The binder covers a largely helical patch on a bacterial thioesterase domain-containing protein, with a short stretch of strand and a few loop residues completing the site. The surface mixes glutamates and lysines with hydrophobic side chains.

Target sequence: MRDFYIEKKIYYHDTDCGGVVYYANYLKHLEEARTEYLLSKGINLKELASKDVWFVVAKVVINYKSPARYQDTLKILTRIEKMKASAIKVFQEIIKNETIVVEARTTLLCVGKDFKPIPIPQEVRQSLLAMQ

Starting nanobody (VHH): EVQLVESGGGLVQTGDSLRLSCAASGSTISDYAMAWFRQAPGKQRELVARVLRYVFSSYADFAKVRFTISRDTAKQTVYLQMSSLRPEDTAVYYCAVLRFGKWYWGQGTQVTVSS

Structure prediction before any mutation:
Amino acid sequence: MRDFYIEKKIYYHDTDCGGVVYYANYLKHLEEARTEYLLSKGINLKELASKDVWFVVAKVVINYKSPARYQDTLKILTRIEKMKASAIKVFQEIIKNETIVVEARTTLLCVGKDFKPIPIPQEVRQSLLAMQ
Amino acid sequence: EVQLVESGGGLVQTGDSLRLSCAASGSTISDYAMAWFRQAPGKQRELVARVLRYVFSSYADFAKVRFTISRDTAKQTVYLQMSSLRPEDTAVYYCAVLRFGKWYWGQGTQVTVSS
């Protein structure tokens, strides 16, 4: 199994006055990584939205292990930890070199146009189950 | 429905350069993973290069130095810049889009490299 990741370079707009990445900005980087992960499986969120299917964040548990600073290059690893009928638990790590910066667990809920839970479409489920 | 139209193929000499273009029509294709594949006579279709929306490109070993994949999302166009072409690069080149784990192909454009 090959880990999926994206790389992000840190610029001043990512940092606070103390020179480290403002903690909330990690959530944006994590979201971008999840989007690219889905795209790497052929899952286009705009296409799903046109069919009244959305994945919304229901819960995030995030642990901040060490700081990142201007000009750091971060590697953001993404994998599916667990898949339920209407939910996906995603595990992500943000790494600088070999040091863990962030660990995060995100629960995505599959919803329809009324924003109530619906089953994950079979084609999406099949695309995500590559390693069974 | 998304349609992919490749262009820019032709007959060239060893050492020449070519740029292949893939125009996409339809909605939302700029958000898909895109790739170039090629198929030489009597061989299986093989990946040349792939590009994701927000991450770097990946290449087959034979292409890593000589070929560059790029995307112009405003024009919904994907390019394959090929340099230092060799006779073994002779093939039909296909643009492809990945949807739900499955590749969908254009019609292809012929590239022929003479010695």

All structures and outcomes here are predictions, with no binding measurements behind them. Residues are numbered sequentially along each chain, not by an antibody scheme. Each design is compared with the reference, the best so far. At first that is the starting nanobody, which cannot be placed reliably on the target.

The first design swaps Tyr54 to Phe and Phe56 to Tyr in the binder's CDR2, and Phe100 to Glu in CDR3. Predicted binding is weaker. Trading an aromatic ring for a negative charge is the most drastic change, but without a dependable pose or separate swaps, the cause stays open.

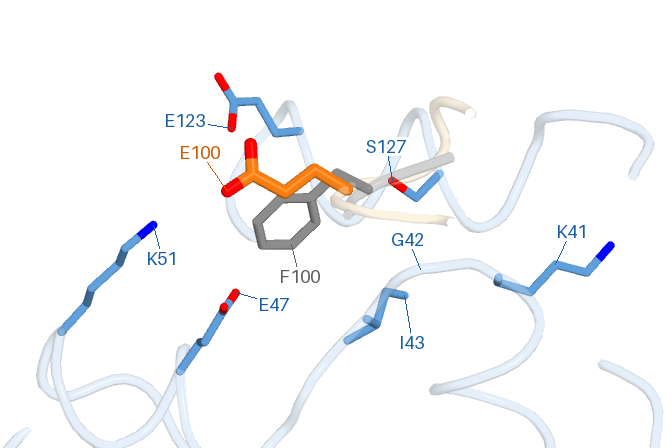
Phe100 to Glu near target Gly42, Glu47 and Glu123, with the old side chain gray, the new one orange and target residues blue. Dashes in these pictures mark polar contacts in a single prediction; the text counts only contacts that most of the models share.

Phe100 to Leu, alone, is predicted to be deleterious. Leucine stays hydrophobic but lacks the ring, which hints that size or aromatic shape matters, although the binder's position remains uncertain.

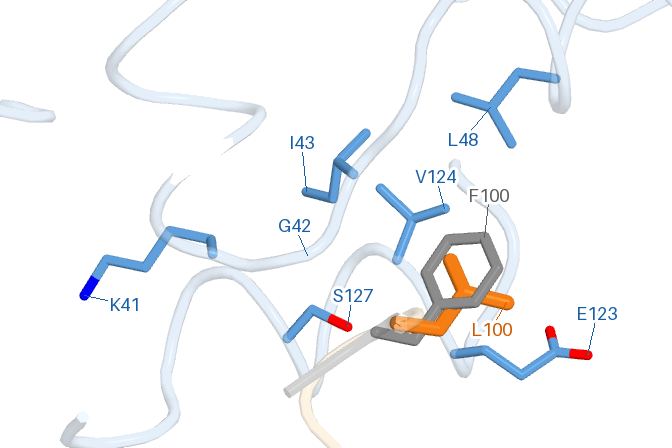
Phe100 to Leu beside target Ile43, Leu48 and Val124.

Combining Arg53 to Leu in CDR2 with Arg99 to Lys and Phe100 to Leu in CDR3 ranks worse. Leu100 already ranks worse alone, so little can be learned about the other swaps, and no reliable contacts emerge.

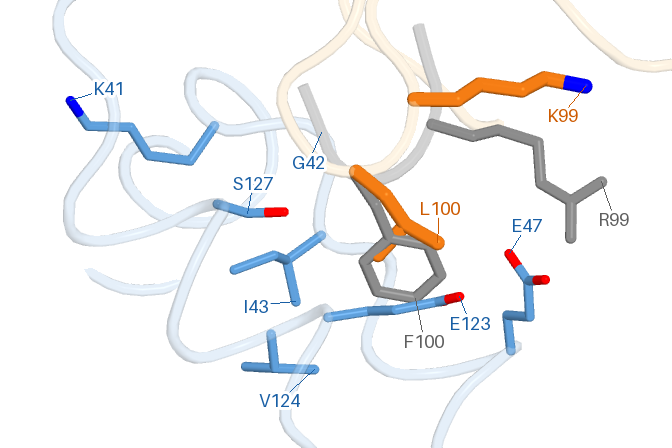
Phe100 to Leu and Arg99 to Lys, with target Gly42, Glu47 and Glu123.

In CDR1, Asp31 to Phe is computed to be unfavorable. A small acid becomes a bulky ring, but neither version docks clearly enough to show why that hurts.

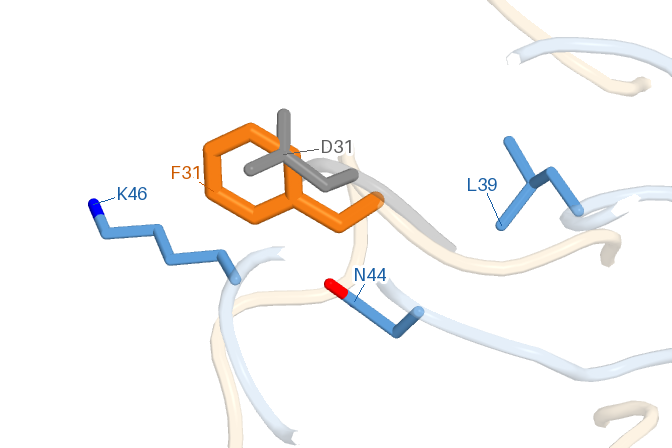
Asp31 to Phe near target Leu39, Asn44 and Lys46.

With Arg99 to Lys alone, the modelled interaction gets weaker. The positive charge stays and the binder still finds no settled position, leaving the loss unexplained.

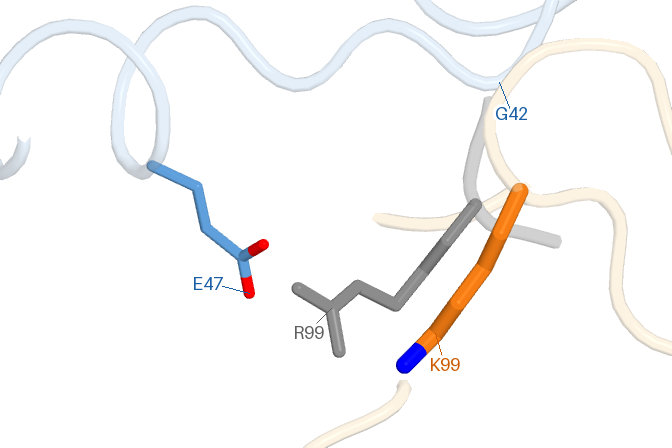
Arg99 to Lys beside target Gly42 and Glu47.

With Arg99 to His, the modelled interaction gets stronger, and this design becomes the reference. A defined pose appears, in which His99 lies against Glu47 on a target helix and hydrogen-bonds to it. The compact ring may present its donor at a distance that suits the acid better than a long, flexible chain can. Next to it, the backbones of binder Phe100 and Gly101 hydrogen-bond to those of target Gly42 and Lys41, respectively.

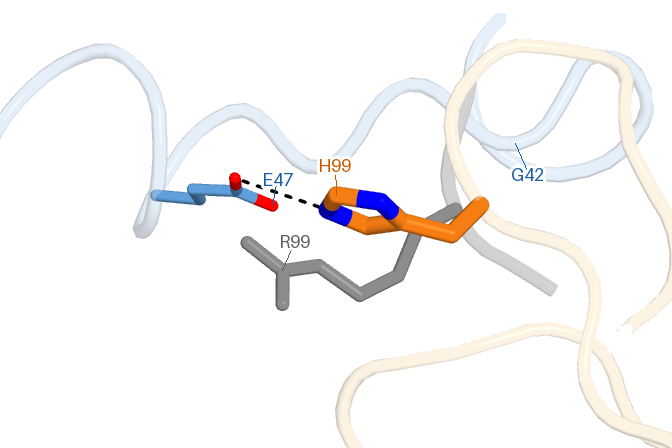
Arg99 to His beside target Gly42 and Glu47.

Swapping His99 to Leu, Phe100 to Tyr and Gly101 to Tyr makes predicted binding far weaker. The pose that holds CDR3 against the target backbone is no longer reliable. Leucine's side chain cannot hydrogen-bond to target Glu47, and the tyrosines may crowd the close backbone pairing, but these effects cannot be separated.

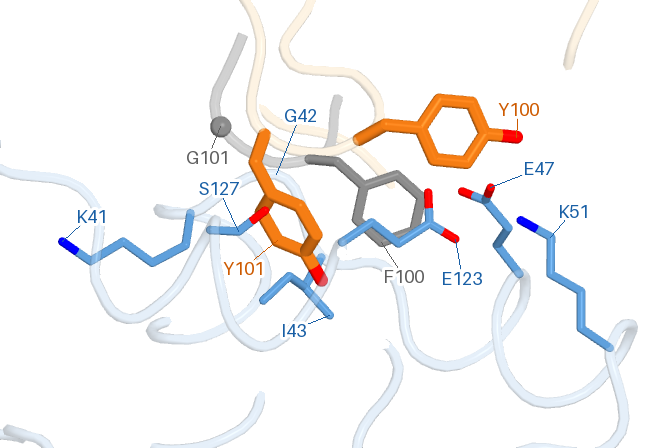
Phe100 to Tyr and Gly101 to Tyr laid onto the earlier pose, near target Lys41, Gly42 and Ser127.

His99 to Gln ranks far worse. Glutamine could in principle donate a hydrogen bond to target Glu47, yet the binder loses its defined placement. This suggests that the shape of histidine matters along with its polarity.

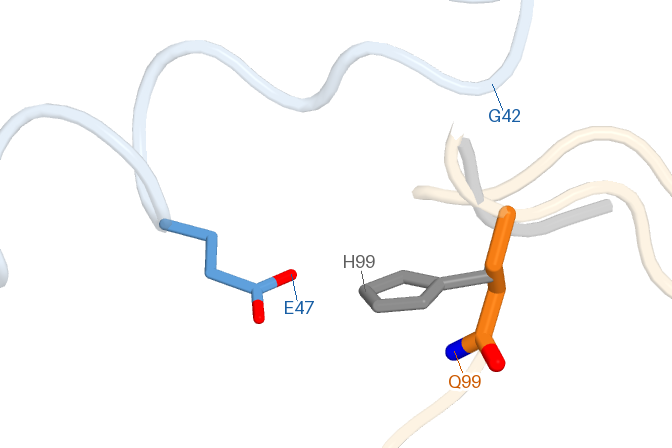
His99 to Gln beside target Gly42 and Glu47.

Arg53 to Pro, in CDR2, is predicted to be beneficial and joins His99 in the reference. Proline rests on target Leu39 as arginine does, while binder Val55 gains contact with target Glu36. Because proline restricts the backbone, it may hold the loop in a shape that fits this helix.

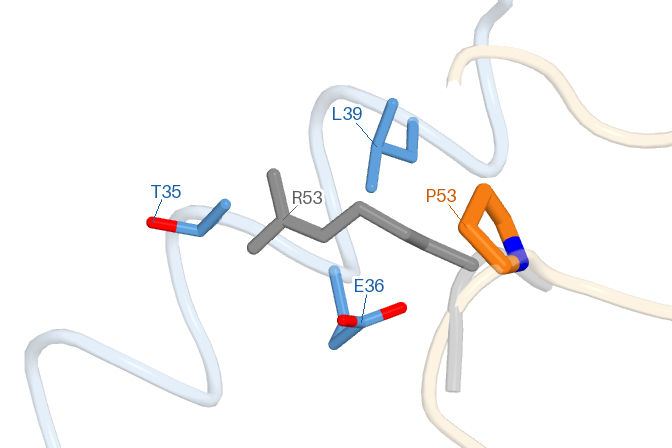
Arg53 to Pro with target Thr35, Glu36 and Leu39.

Ala33 to Leu in CDR1, with Leu52 to Phe and Pro53 to Leu in CDR2, is computed to be unfavorable. Leu33 grazes target Leu39, as alanine does, and now Ser40 too. Position 52 still meets target Phe4 and Ser40, and position 53 still meets Leu39. Such similar contacts do not explain the drop, though losing the proline may contribute.

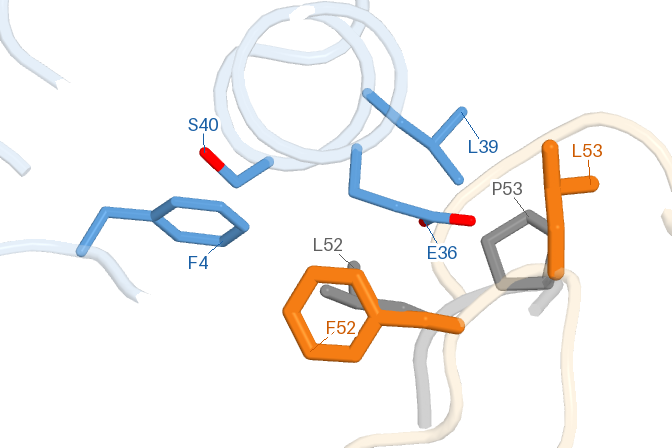
Leu52 to Phe and Pro53 to Leu near target Phe4, Leu39 and Ser40.

Changing His99 to Lys leaves predicted binding far weaker. A positive charge looks like a natural partner for target Glu47, but no trustworthy pose remains. The fit of the ring appears to count for more than opposite charge.

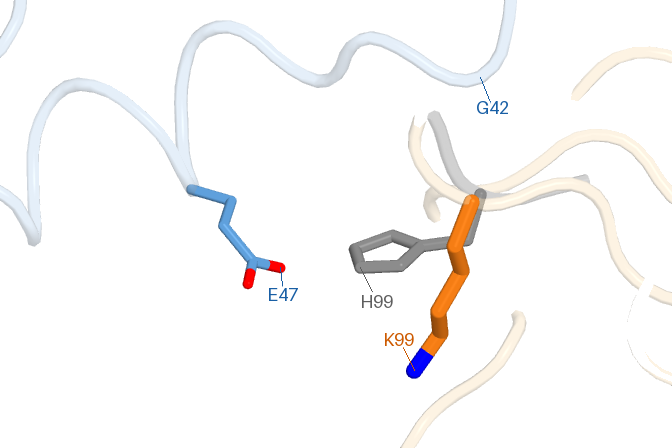
His99 to Lys beside target Gly42 and Glu47.

Phe100 to Ile is predicted to be strongly deleterious. In the reference, Phe100 nestles among target Ile43, Glu47, Leu48, Glu123 and Val124, whereas with isoleucine the binder cannot be placed with confidence. A side chain that branches next to the backbone probably fills this space poorly and may disturb the pairing with target Gly42.

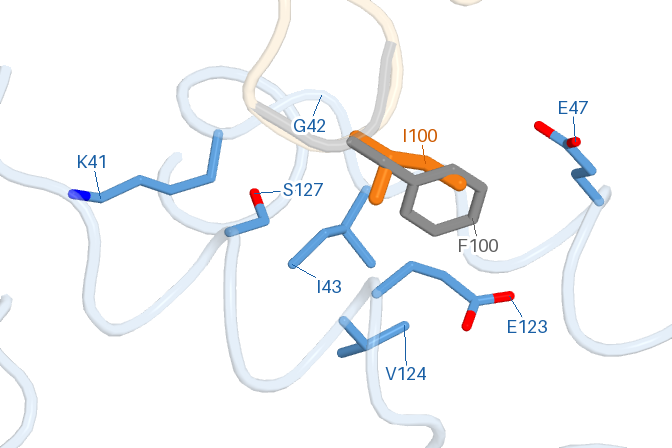
Phe100 to Ile among target Ile43, Glu47, Glu123 and Val124.

A design with Tyr54 to Leu and Ser58 to Ala in CDR2, plus Phe100 to Leu, ranks worse. Leu54 keeps the contacts with target Glu36 and Leu39, and position 58 has no lasting contact either way. The visible loss is at position 100, whose packing shrinks to target Glu123, making it a likely contributor.

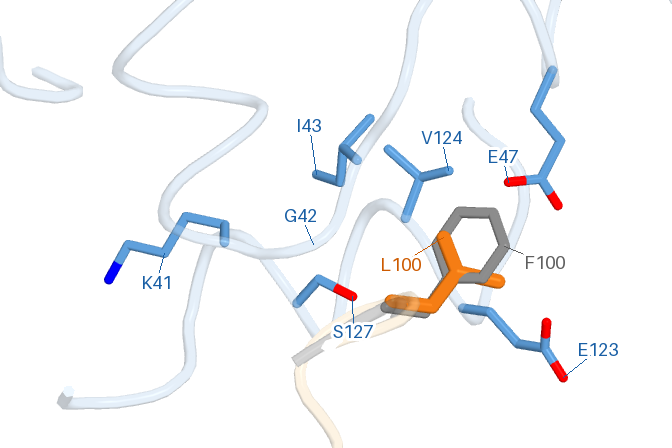
Phe100 to Leu near target Gly42, Glu123 and Ser127.

With Pro53 to Phe, predicted binding is weaker. The ring reaches target Thr35 and Glu36 as well as Leu39, and the residue adds a backbone hydrogen bond to Glu36. That glutamate now touches binder Phe56 in place of Val55. The added contacts do not account for the loss, which fits the idea that proline helps by shaping the loop.

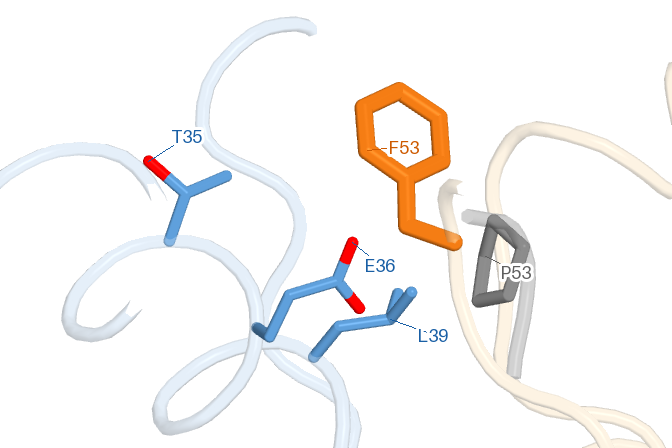
Pro53 to Phe with target Thr35, Glu36 and Leu39.

Tyr32 to Gly, in CDR1, is computed to be highly unfavorable. The tyrosine lies against target Asn44 and hydrogen-bonds to Glu47, the same acid that binder His99 engages. Glycine has no side chain to do either and may also loosen the loop, and the binder's placement becomes uncertain.

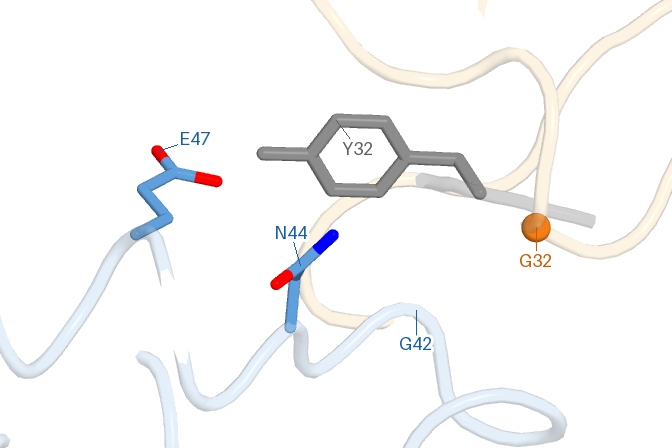
Tyr32 to Gly near target Gly42, Asn44 and Glu47.

When Phe100 to Leu is made alone on the current reference, the modelled interaction gets weaker. Its backbone still hydrogen-bonds to target Gly42 and Ser127, but packing against Ile43, Glu47, Leu48 and Val124 disappears. Leucine seems to preserve the loop's placement without filling the space the ring occupies.

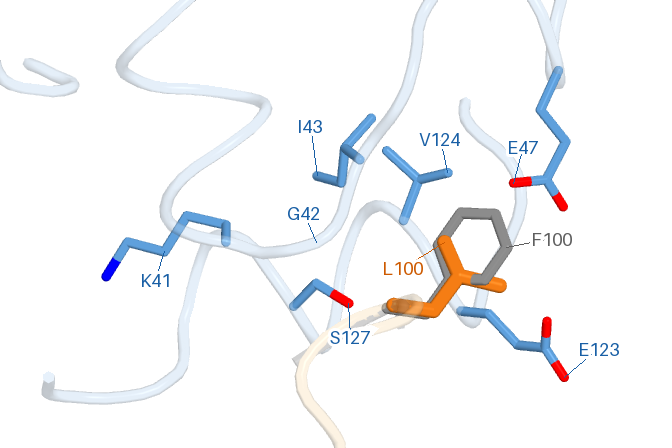
Phe100 to Leu among target Ile43, Glu47, Glu123 and Val124.

Asp31 to Ser in CDR1, together with Val55 to Gly and Phe56 to Tyr in CDR2, makes predicted binding far stronger, and all three swaps enter the reference. Ser31 keeps the backbone hydrogen bond to target Asn44 but gives up a salt bridge with Lys46. Gly55 loses valine's contacts with target Ile6 and Glu36. Where Phe56 only brushes target Tyr5 and Ile6, Tyr56 settles against Ile6 and Glu36 and hydrogen-bonds to the backbone of Glu7 in the strand. Glycine may give the tyrosine room to move in, but no single swap can be credited.

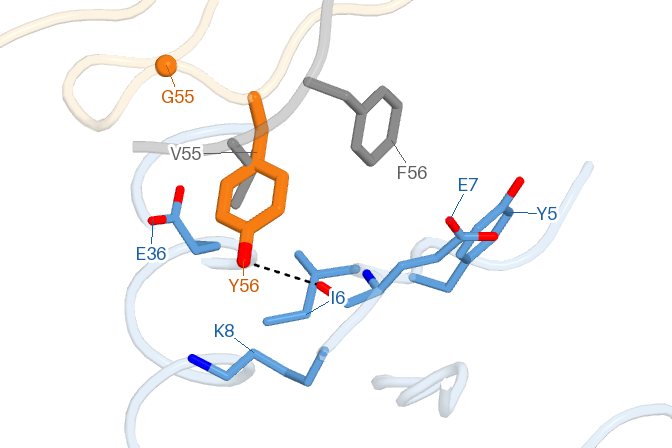
Phe56 to Tyr and Val55 to Gly near target Ile6, Glu7 and Glu36.

This last design is the best overall, carrying Asp31 to Ser, Arg53 to Pro, Val55 to Gly, Phe56 to Tyr and Arg99 to His. It ranks far better than the start, and its interface is predicted with moderate confidence.

Final sequence: EVQLVESGGGLVQTGDSLRLSCAASGSTISSYAMAWFRQAPGKQRELVARVLPYGYSSYADFAKVRFTISRDTAKQTVYLQMSSLRPEDTAVYYCAVLHFGKWYWGQGTQVTVSS

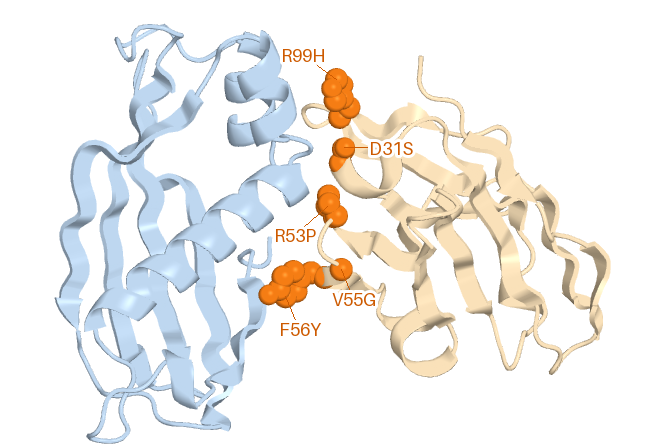
The final complex, with the target pale blue, the binder pale orange and the side chains that differ from the start as orange spheres.

Against this target, the predictions favor a CDR3 whose backbone pairs with target Lys41 and Gly42, with histidine at binder position 99 to meet Glu47 and phenylalanine at 100 to fill the space by Leu48 and Val124. In CDR1 they favor Tyr32 as a second hydrogen-bond partner for target Glu47. In CDR2 they favor proline at 53, flanked by Leu52 and Tyr54 along the target helix, and the combination of Gly55 and Tyr56 near the strand, though that pair is tested only together with Ser31.

The choices they disfavor are flexible polar or charged chains at 99, leucine or isoleucine at 100, loss of the side chain at 32, and phenylalanine at 31 or 53. Neither an opposite charge nor additional contacts is enough by itself to strengthen predicted binding here; side-chain fit and loop shape appear to matter more.